A tryptophan on a helix is the only aromatic residue at this site on a DUF971 domain-containing protein from Hyphomicrobiales. The rest of the site is strands and loops, and our binder is a nanobody. All structures and binding outcomes here come from computation, not experiment.

Target: MTPLQLTLKPERRTLAITWDGGDISLIPASVLRRRSRDAEVLRASLDGRDENFDNVQVADIEPIGSYGIRLVFSDGHDRGIYPWQYLREIADSLA

Starting nanobody: QVQLVESGGGLVQAGGSLRLSCTASGYKFRIDVMAWYRQAPGKERELVAAIASDGSTKYADSVKGRFTISRDNTKNTVSLQMDSLKPEDTAVYYCNAIARENRIGLRLDFWGQGTQVTVSS

Predicted starting complex, target first:
Amino acid sequence: MTPLQLTLKPERRTLAITWDGGDISLIPASVLRRRSRDAEVLRASLDGRDENFDNVQVADIEPIGSYGIRLVFSDGHDRGIYPWQYLREIADSLA
Amino acid sequence: QVQLVESGGGLVQAGGSLRLSCTASGYKFRIDVMAWYRQAPGKERELVAAIASDGSTKYADSVKGRFTISRDNTKNTVSLQMDSLKPEDTAVYYCNAIARENRIGLRLDFWGQGTQVTVSS
């Protein structure tokens, strides 16, 4: 499953994904930040730390090859890689 | 990293002029279309003007003949010259850029934070 378009609204607090086939996913930046597959995020989860990302924004999007994106967040986190299937899993988990 | 920075907003008397500018910084993407939208309090956001990389333009009917959009492709800067301003032009003006990742056909739709334009009577 491949997106046709990614949209960052002016507040940059929601990533809108238009998928091939026409459906649209809206994923809050806080959810994307919390679910980043980065070692520091994993370490915090294992230590039982629940960090507050309510005010985080998506600062930038970088396509990675043909299969995903890297997101840069307003808190300086820039190591999260999101394959298209993972973005779909995140979006589906919000339903 | 593409970031959109608007400038040029402010307060102006009816009949006056303002020039808005927006620069898209970042060179990982080719910017296909740059546009200005506006939103007045209690109203939906509306397209004001758009310009493609080939110079093709589109304007809202309400601004034709008064506003001119222009683009510097070497700096990825879009400008909106607003002449003969009216109080109904009062709004937050948003810069919009549509980029394309050519390898996978992906469109990236970016918005600026907006700049206030206030036209007093």

Numbering runs sequentially along each chain and follows no antibody scheme. The binder's CDR3 lies along the target strand from L4 to L8, pairing backbone to backbone as in a β-sheet. CDR1 sits by a second target strand, A59 to P63. Every mutation is in the binder, and each mutant is built on and compared with the best design so far.

Q: In CDR3, L108 rests against the target's L6 and P63. Will L108K let the binder engage more strongly?

A: No, the prediction is less strongly, and the mutant cannot be placed reliably on the target. Lysine probably suffers from bringing a charge between nonpolar side chains.

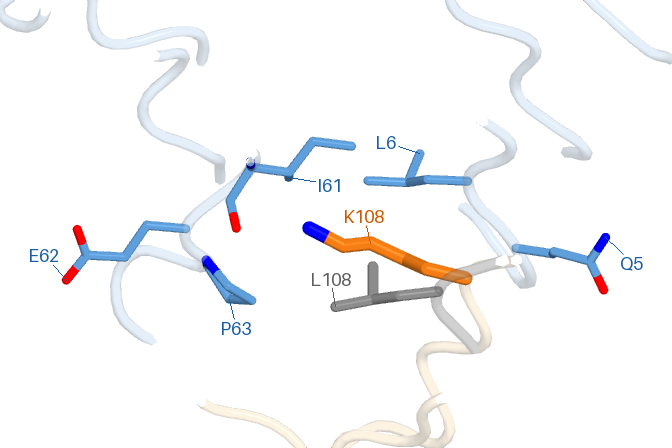
L108K laid onto the earlier design's pose near target L6, I61 and P63, with the old side chain gray, the new one orange and target residues blue. Only one of the repeated predictions is pictured each time, with dashes for its possible hydrogen bonds; only those that persist from model to model count as bonds in the text.

Q: F29 in CDR1 leans on the target's P63, while A99 in CDR3 makes no lasting contact. Is F29R with A99S beneficial, detrimental or neutral?

A: Predicted to be highly beneficial, and both mutations carry forward. R29 forms a salt bridge with the target's D60 and a hydrogen bond to its I61 backbone, while S99 stays out of contact. Binder V2 and W111 also gain backbone pairing with target A59 and L8. Arginine suits this acidic strand and is the likelier cause, though the mutations arrive together.

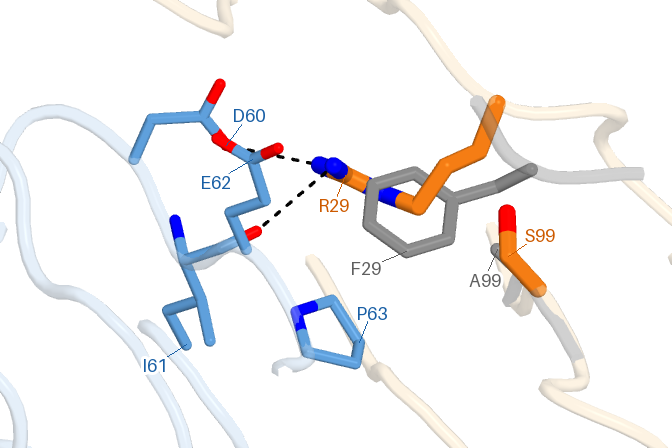
F29R and A99S, with target D60, I61, E62 and P63.

Q: I104 in CDR3 touches the target's loop residue S66. Is I104R likely to make the binder stickier?

A: No, likely less sticky. Arginine still touches S66, so the contacts do not explain the drop.

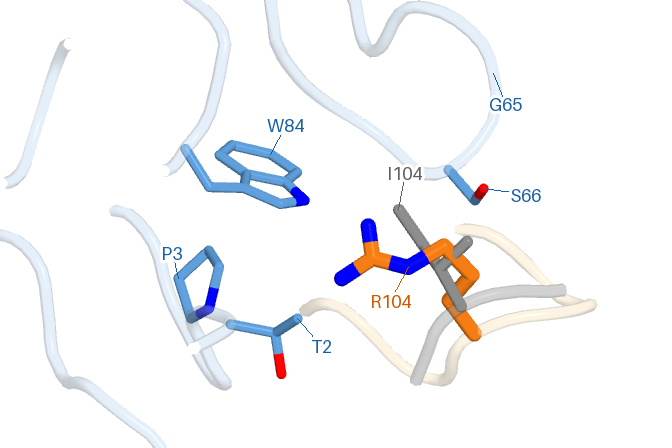
I104R near target G65, S66 and W84.

Q: In CDR3, R107 pairs its backbone with the target's L4 and L6 and lies against Q5, while F110 covers L8. Will R107Y with F110N strengthen engagement?

A: No, predicted engagement is far weaker, with no dependable binding arrangement. Polar asparagine is probably a poor cover for L8, but the tyrosine could also be responsible.

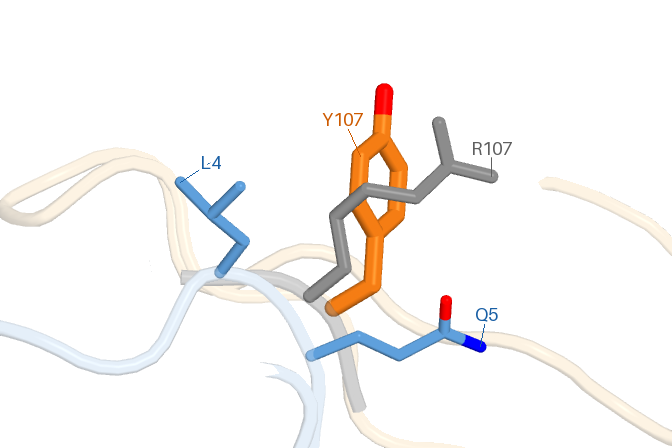
R107Y beside target L4 and Q5.

Q: L106 in CDR3 nestles among the target's P3, Q5, L6 and W84, and L108 meets L6 and P63. Which label fits L106I with L108I: beneficial, detrimental or neutral?

A: Detrimental, by prediction. I106 loses the target's Q5, and I108 trades L6 for I61. Isoleucine is as greasy as leucine but branches nearer the backbone, so shape probably matters at one or both positions.

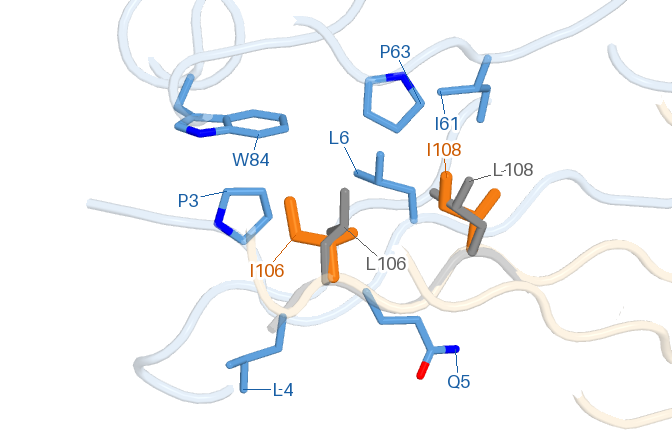
L106I and L108I among target P3, Q5, L6, I61, P63 and W84.

Q: R103 in CDR3 grazes the target's G65, and L108 sits against L6 and P63. Should R103I with L108Y make the binder stickier?

A: No, likely much less sticky, and the modelled placement becomes uncertain. Tyrosine may be too bulky for the space leucine fills, though R103I cannot be ruled out.

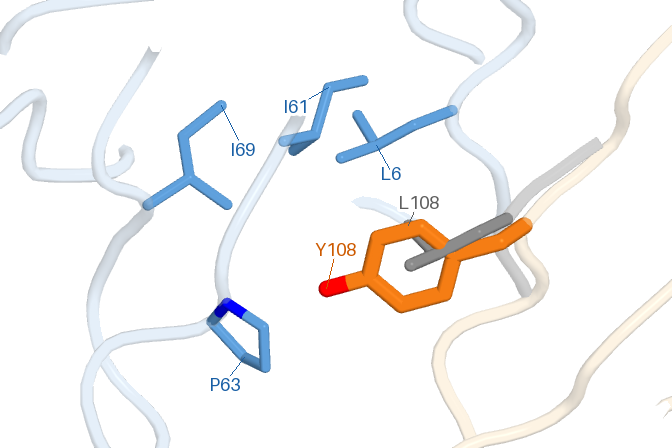
L108Y near target L6, I61, P63 and I69.

Q: R107 pairs with the target's L4 and L6 backbone. D109, also in CDR3, pairs with L6 and L8, lies over Q5 and T7, and hydrogen-bonds to Q5. Will R107P with D109Y tighten engagement?

A: No, binding is predicted to be far weaker, and no trustworthy pose emerges. Proline lacks the backbone NH needed for this strand pairing, which is a plausible cause. The tyrosine's share is unknown.

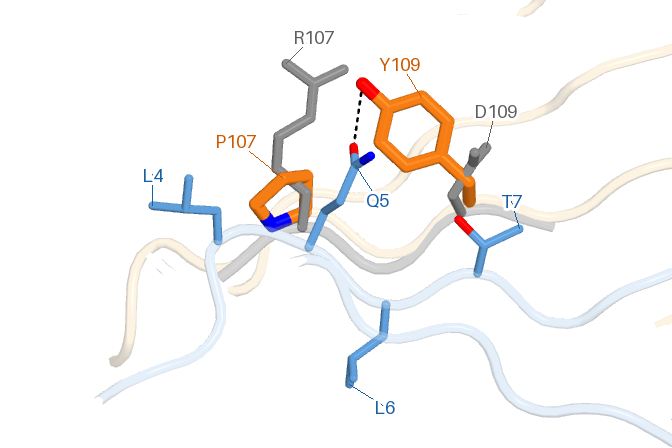
R107P and D109Y along target L4, Q5, L6 and T7.

Q: R29 holds the target's D60 by a salt bridge and the I61 backbone by a hydrogen bond. Is R29G beneficial, detrimental or neutral?

A: Detrimental in the prediction. Glycine keeps no lasting contact with the target. This lone mutation supports the idea that the arginine side chain contributes, although glycine may also loosen the loop.

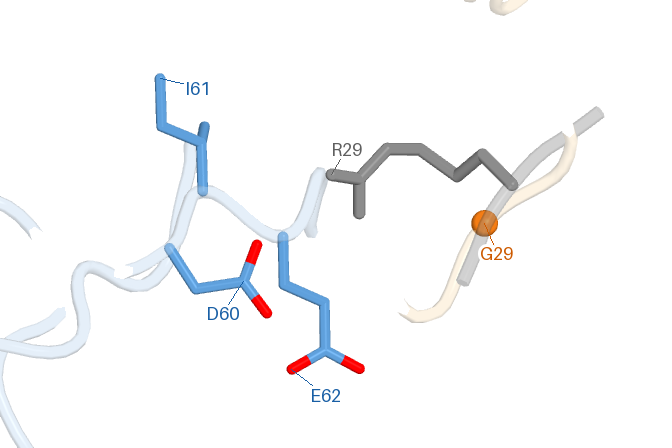
R29G near target D60, I61 and E62.

Q: R107 runs along the target's L4, Q5 and L6, and F110 rests on L8. Is R107L with F110I likely to add stickiness?

A: No, likely less sticky. Both replacements keep those contacts, yet binder R29 loses its bonds to D60 and I61, and V2 its pairing with A59. Changes along one target strand may shift how the binder meets the other.

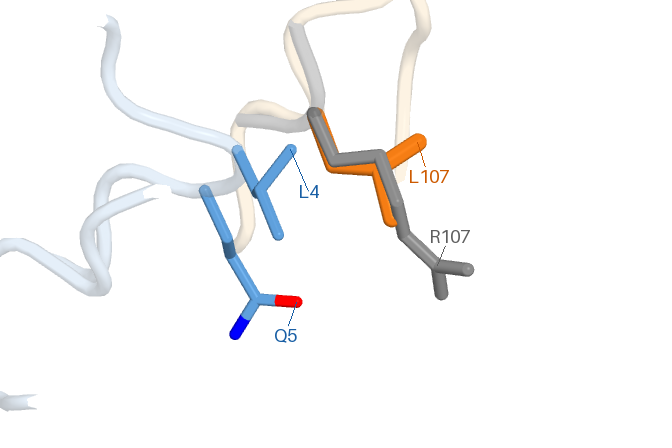
R107L beside target L4 and Q5.

Q: R29 bonds to the target's D60 and I61, while D109 pairs with L6 and L8, covers T7 and hydrogen-bonds to Q5. Will R29Y with D109L let the binder engage more strongly?

A: No, less strongly, as modelled. Y29 leans on the target's P63 and makes neither of arginine's bonds. L109 keeps the backbone pairing and lies over Q5 and T7, without the side-chain hydrogen bond. Given R29G, losing arginine could be explanation enough.

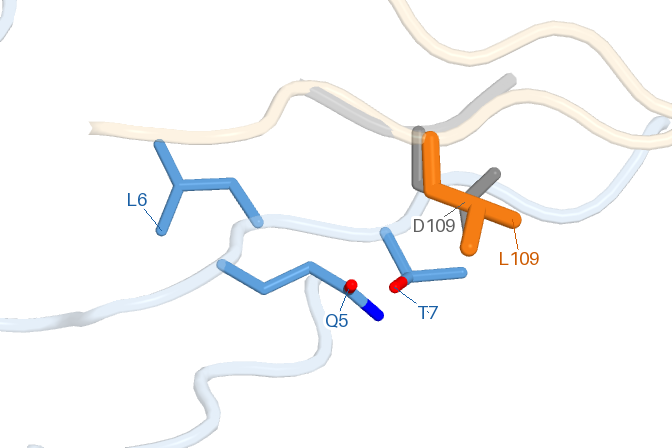
D109L beside target Q5, L6 and T7.

Q: L106 and L108 together cover the target's patch around P3, L6, P63 and W84. How would you label L106V with L108N: beneficial, detrimental or neutral?

A: Predicted to be severely detrimental, leaving the binder's position in doubt. Valine is shorter and asparagine is polar, so either or both may leave this greasy surface poorly covered.

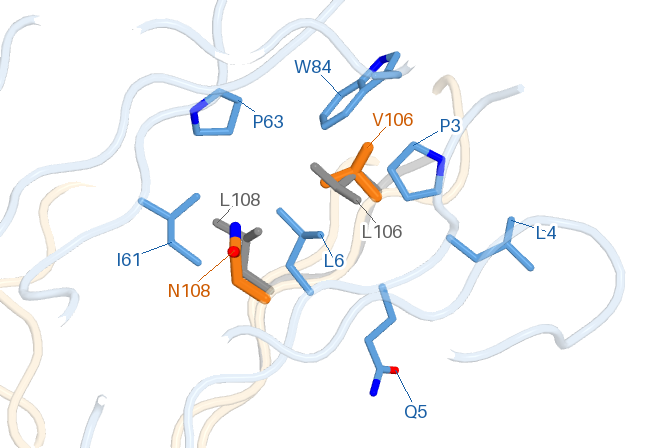
L106V and L108N laid onto the earlier design's pose, near target P3, L6, I61, P63 and W84.

Q: In CDR1, K28 just brushes the target's D60, and R29 bonds to D60 and I61. Is K28E with R29K likely to be stickier?

A: No, likely far less sticky. E28 puts a negative charge near the target's E62, and K29 only skims P63. Repulsion probably compounds the loss of arginine's bonds.

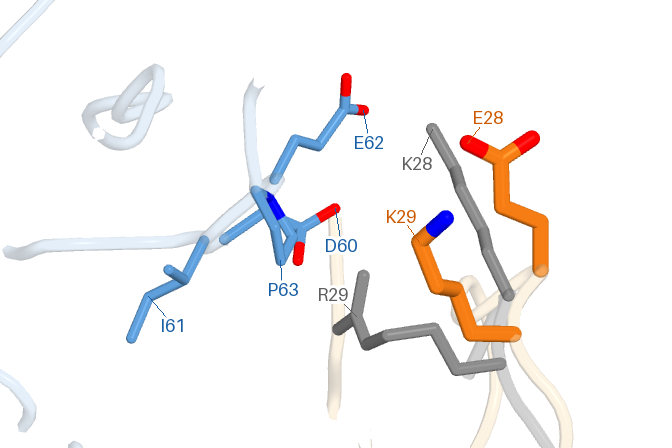
K28E and R29K near target D60, I61, E62 and P63.

Q: E101 in CDR3 lies against the target's P63, and D109 spans Q5 to L8, with a hydrogen bond to Q5. Will E101I with D109L strengthen engagement?

A: Yes, predicted engagement is stronger, and both mutations join the best design so far. I101 touches the target's P63 only lightly, and L109 keeps the backbone pairing while covering Q5 and T7. Binder L108 slips off P63, and V2 lets go of A59, so the contacts offer no clear explanation. Shedding negative charge near an acidic strand may help, but neither mutation is tested alone.

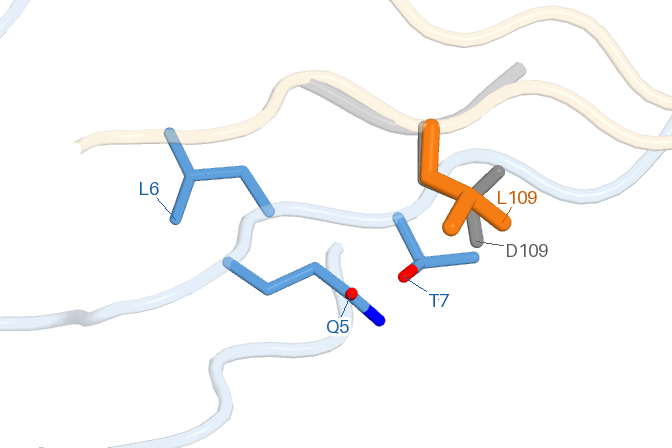
D109L against target Q5, L6 and T7.

Q: L108 now touches only the target's L6. Is L108I beneficial, detrimental or neutral?

A: Beneficial, by prediction, so it carries forward. I108 reaches the target's L6, I61 and P63, bridging the strands. Binder V2 pairs with A59 again, and R29 adds contact with E62. Isoleucine's branching seems to fit here. Its earlier poor showing may reflect the accompanying L106I or the different surrounding sequence.

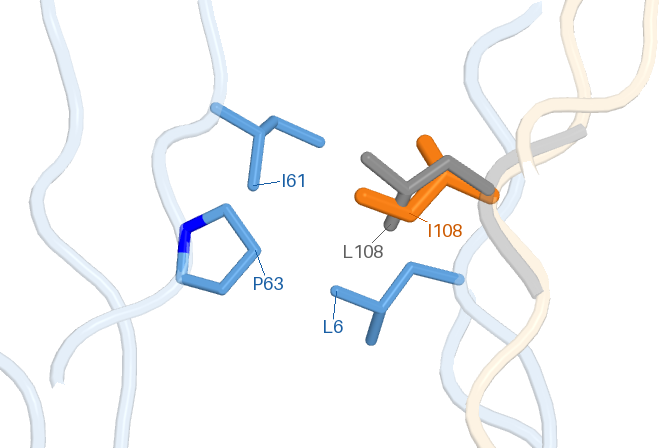
L108I among target L6, I61 and P63.

Q: R29 now bonds to the target's D60 and I61 and lies along E62. Is R29K likely to make the binder stickier?

A: No, likely less sticky. Lysine settles against the target's P63 and forms neither bond. Positive charge alone appears insufficient, probably because arginine's longer reach and broad guanidinium group let it meet D60 and the backbone together.

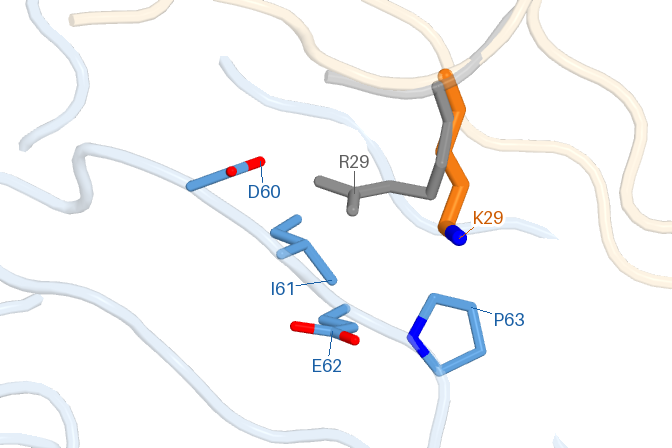
R29K near target D60, I61, E62 and P63.

Q: K28 makes glancing contact with the target's D60, while R29 engages D60, I61 and E62. Will K28Y with R29N give a stronger hold?

A: No, the computed hold is weaker. Y28 finds no lasting partner, and N29 just grazes the target's I61. The pair removes positive charge beside an acidic surface, and asparagine is probably too short to stand in for arginine.

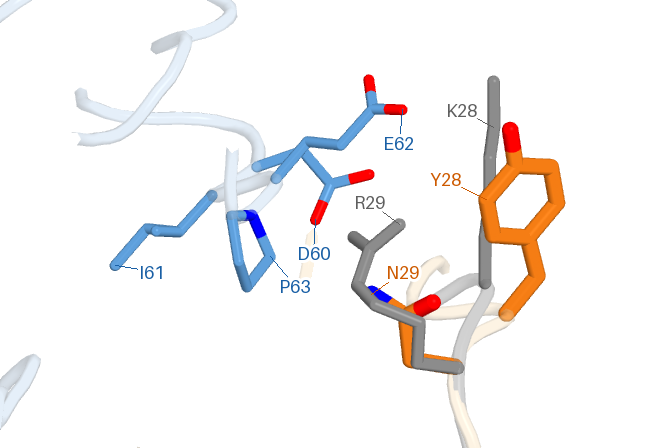
K28Y and R29N near target D60, I61, E62 and P63.

Q: R29 grips the target's D60 to E62 stretch, and R103 now hydrogen-bonds to the G65 backbone. Is R29T with R103N beneficial, detrimental or neutral?

A: Strongly detrimental, as predicted. Neither shorter side chain stays in contact with the target. Losing attachments in both CDR1 and CDR3 may explain the size of the drop.

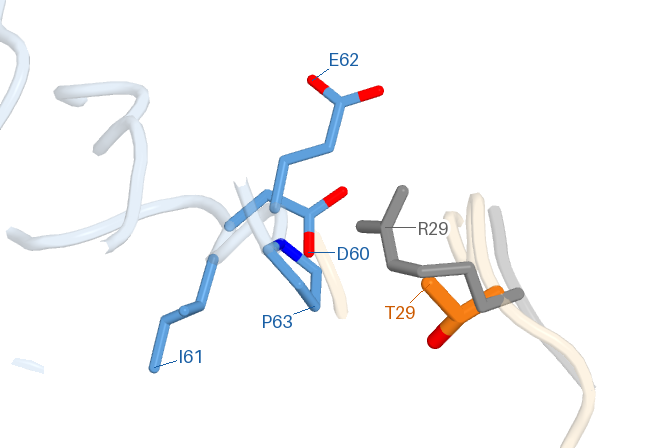
R29T near target D60, I61, E62 and P63.

Q: L106 lies across the target's P3 to L6, and L109 covers Q5 and T7 while pairing with L6 and L8. Is L106E with L109I likely to be stickier?

A: No, likely much less sticky, with no convincing docked arrangement. Glutamate on a largely nonpolar patch is the natural suspect, though this pair cannot separate the two effects.

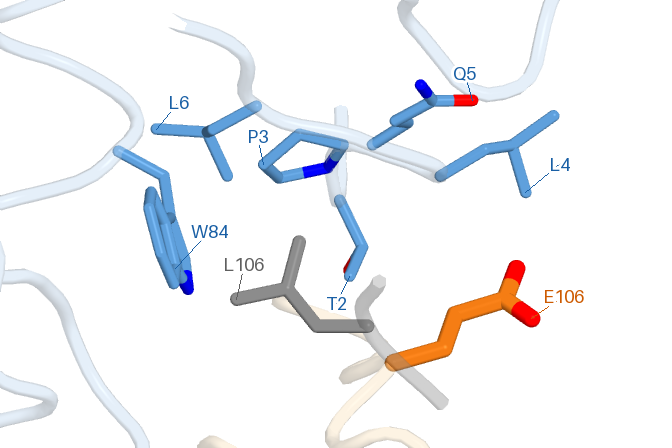
L106E near target P3, L4, Q5, L6 and W84.

Q: R103 hydrogen-bonds to the target's G65 backbone, and L109 lies along Q5 to L8. Will R103Y with L109I let the binder engage more strongly?

A: No, about as strongly in the prediction, and neither mutation is kept. Y103 preserves the hydrogen bond and also rests against G65, while I109 reproduces leucine's contacts. This apparent tolerance points further toward L106E as the trouble in the previous mutant.

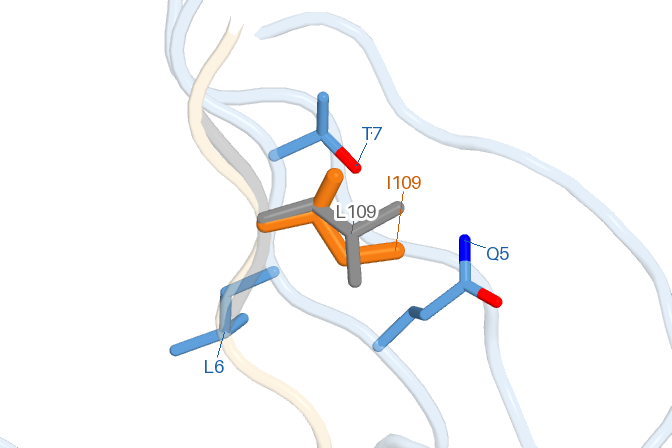
L109I beside target Q5, L6 and T7.

The best design overall carries F29R, A99S, E101I, L108I and D109L. It is predicted to bind far better than the starting nanobody, with a confidently modelled interface.

Final nanobody: QVQLVESGGGLVQAGGSLRLSCTASGYKRRIDVMAWYRQAPGKERELVAAIASDGSTKYADSVKGRFTISRDNTKNTVSLQMDSLKPEDTAVYYCNAISRINRIGLRILFWGQGTQVTVSS

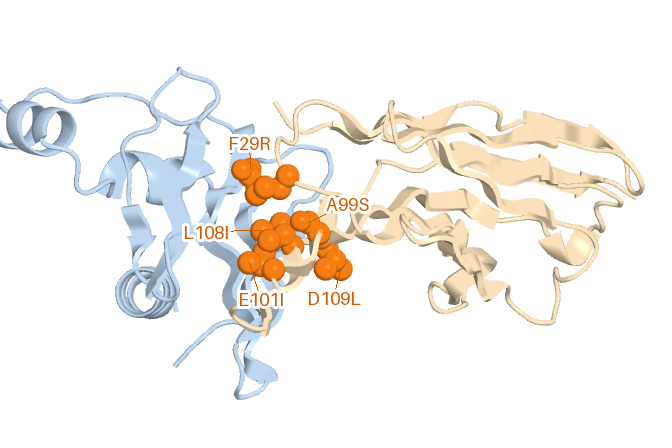
The whole final complex, with the target pale blue, the binder pale orange and side chains that differ from the start as orange spheres.

So what does this target want? The predictions favor a CDR3 that pairs with the target's L4 to L8 strand through the backbone of binder positions 107 and 109, continued by framework W111. Around that pairing they favor nonpolar side chains: leucine at 106 over the target's P3 to L6, isoleucine at 108 between L6, I61 and P63, and phenylalanine at 110 on L8. Leucine or isoleucine serves at 109, with isoleucines at 101 and 104 by the target's P63 and S66.

At binder position 29 they favor arginine specifically, reaching the target's D60 and the I61 backbone. Position 103 appears to accept arginine or tyrosine for a hydrogen bond to the target's G65, and arginine remains the choice at 107.

The predictions disfavor lysine at binder position 108, arginine at 104 and every replacement tried for R29. On the less certain evidence of paired mutations, they also argue against polar or bulky residues at 108, smaller or charged ones at 106, asparagine at 110, proline in the paired strand, and negative charge at 28 beside the target's E62.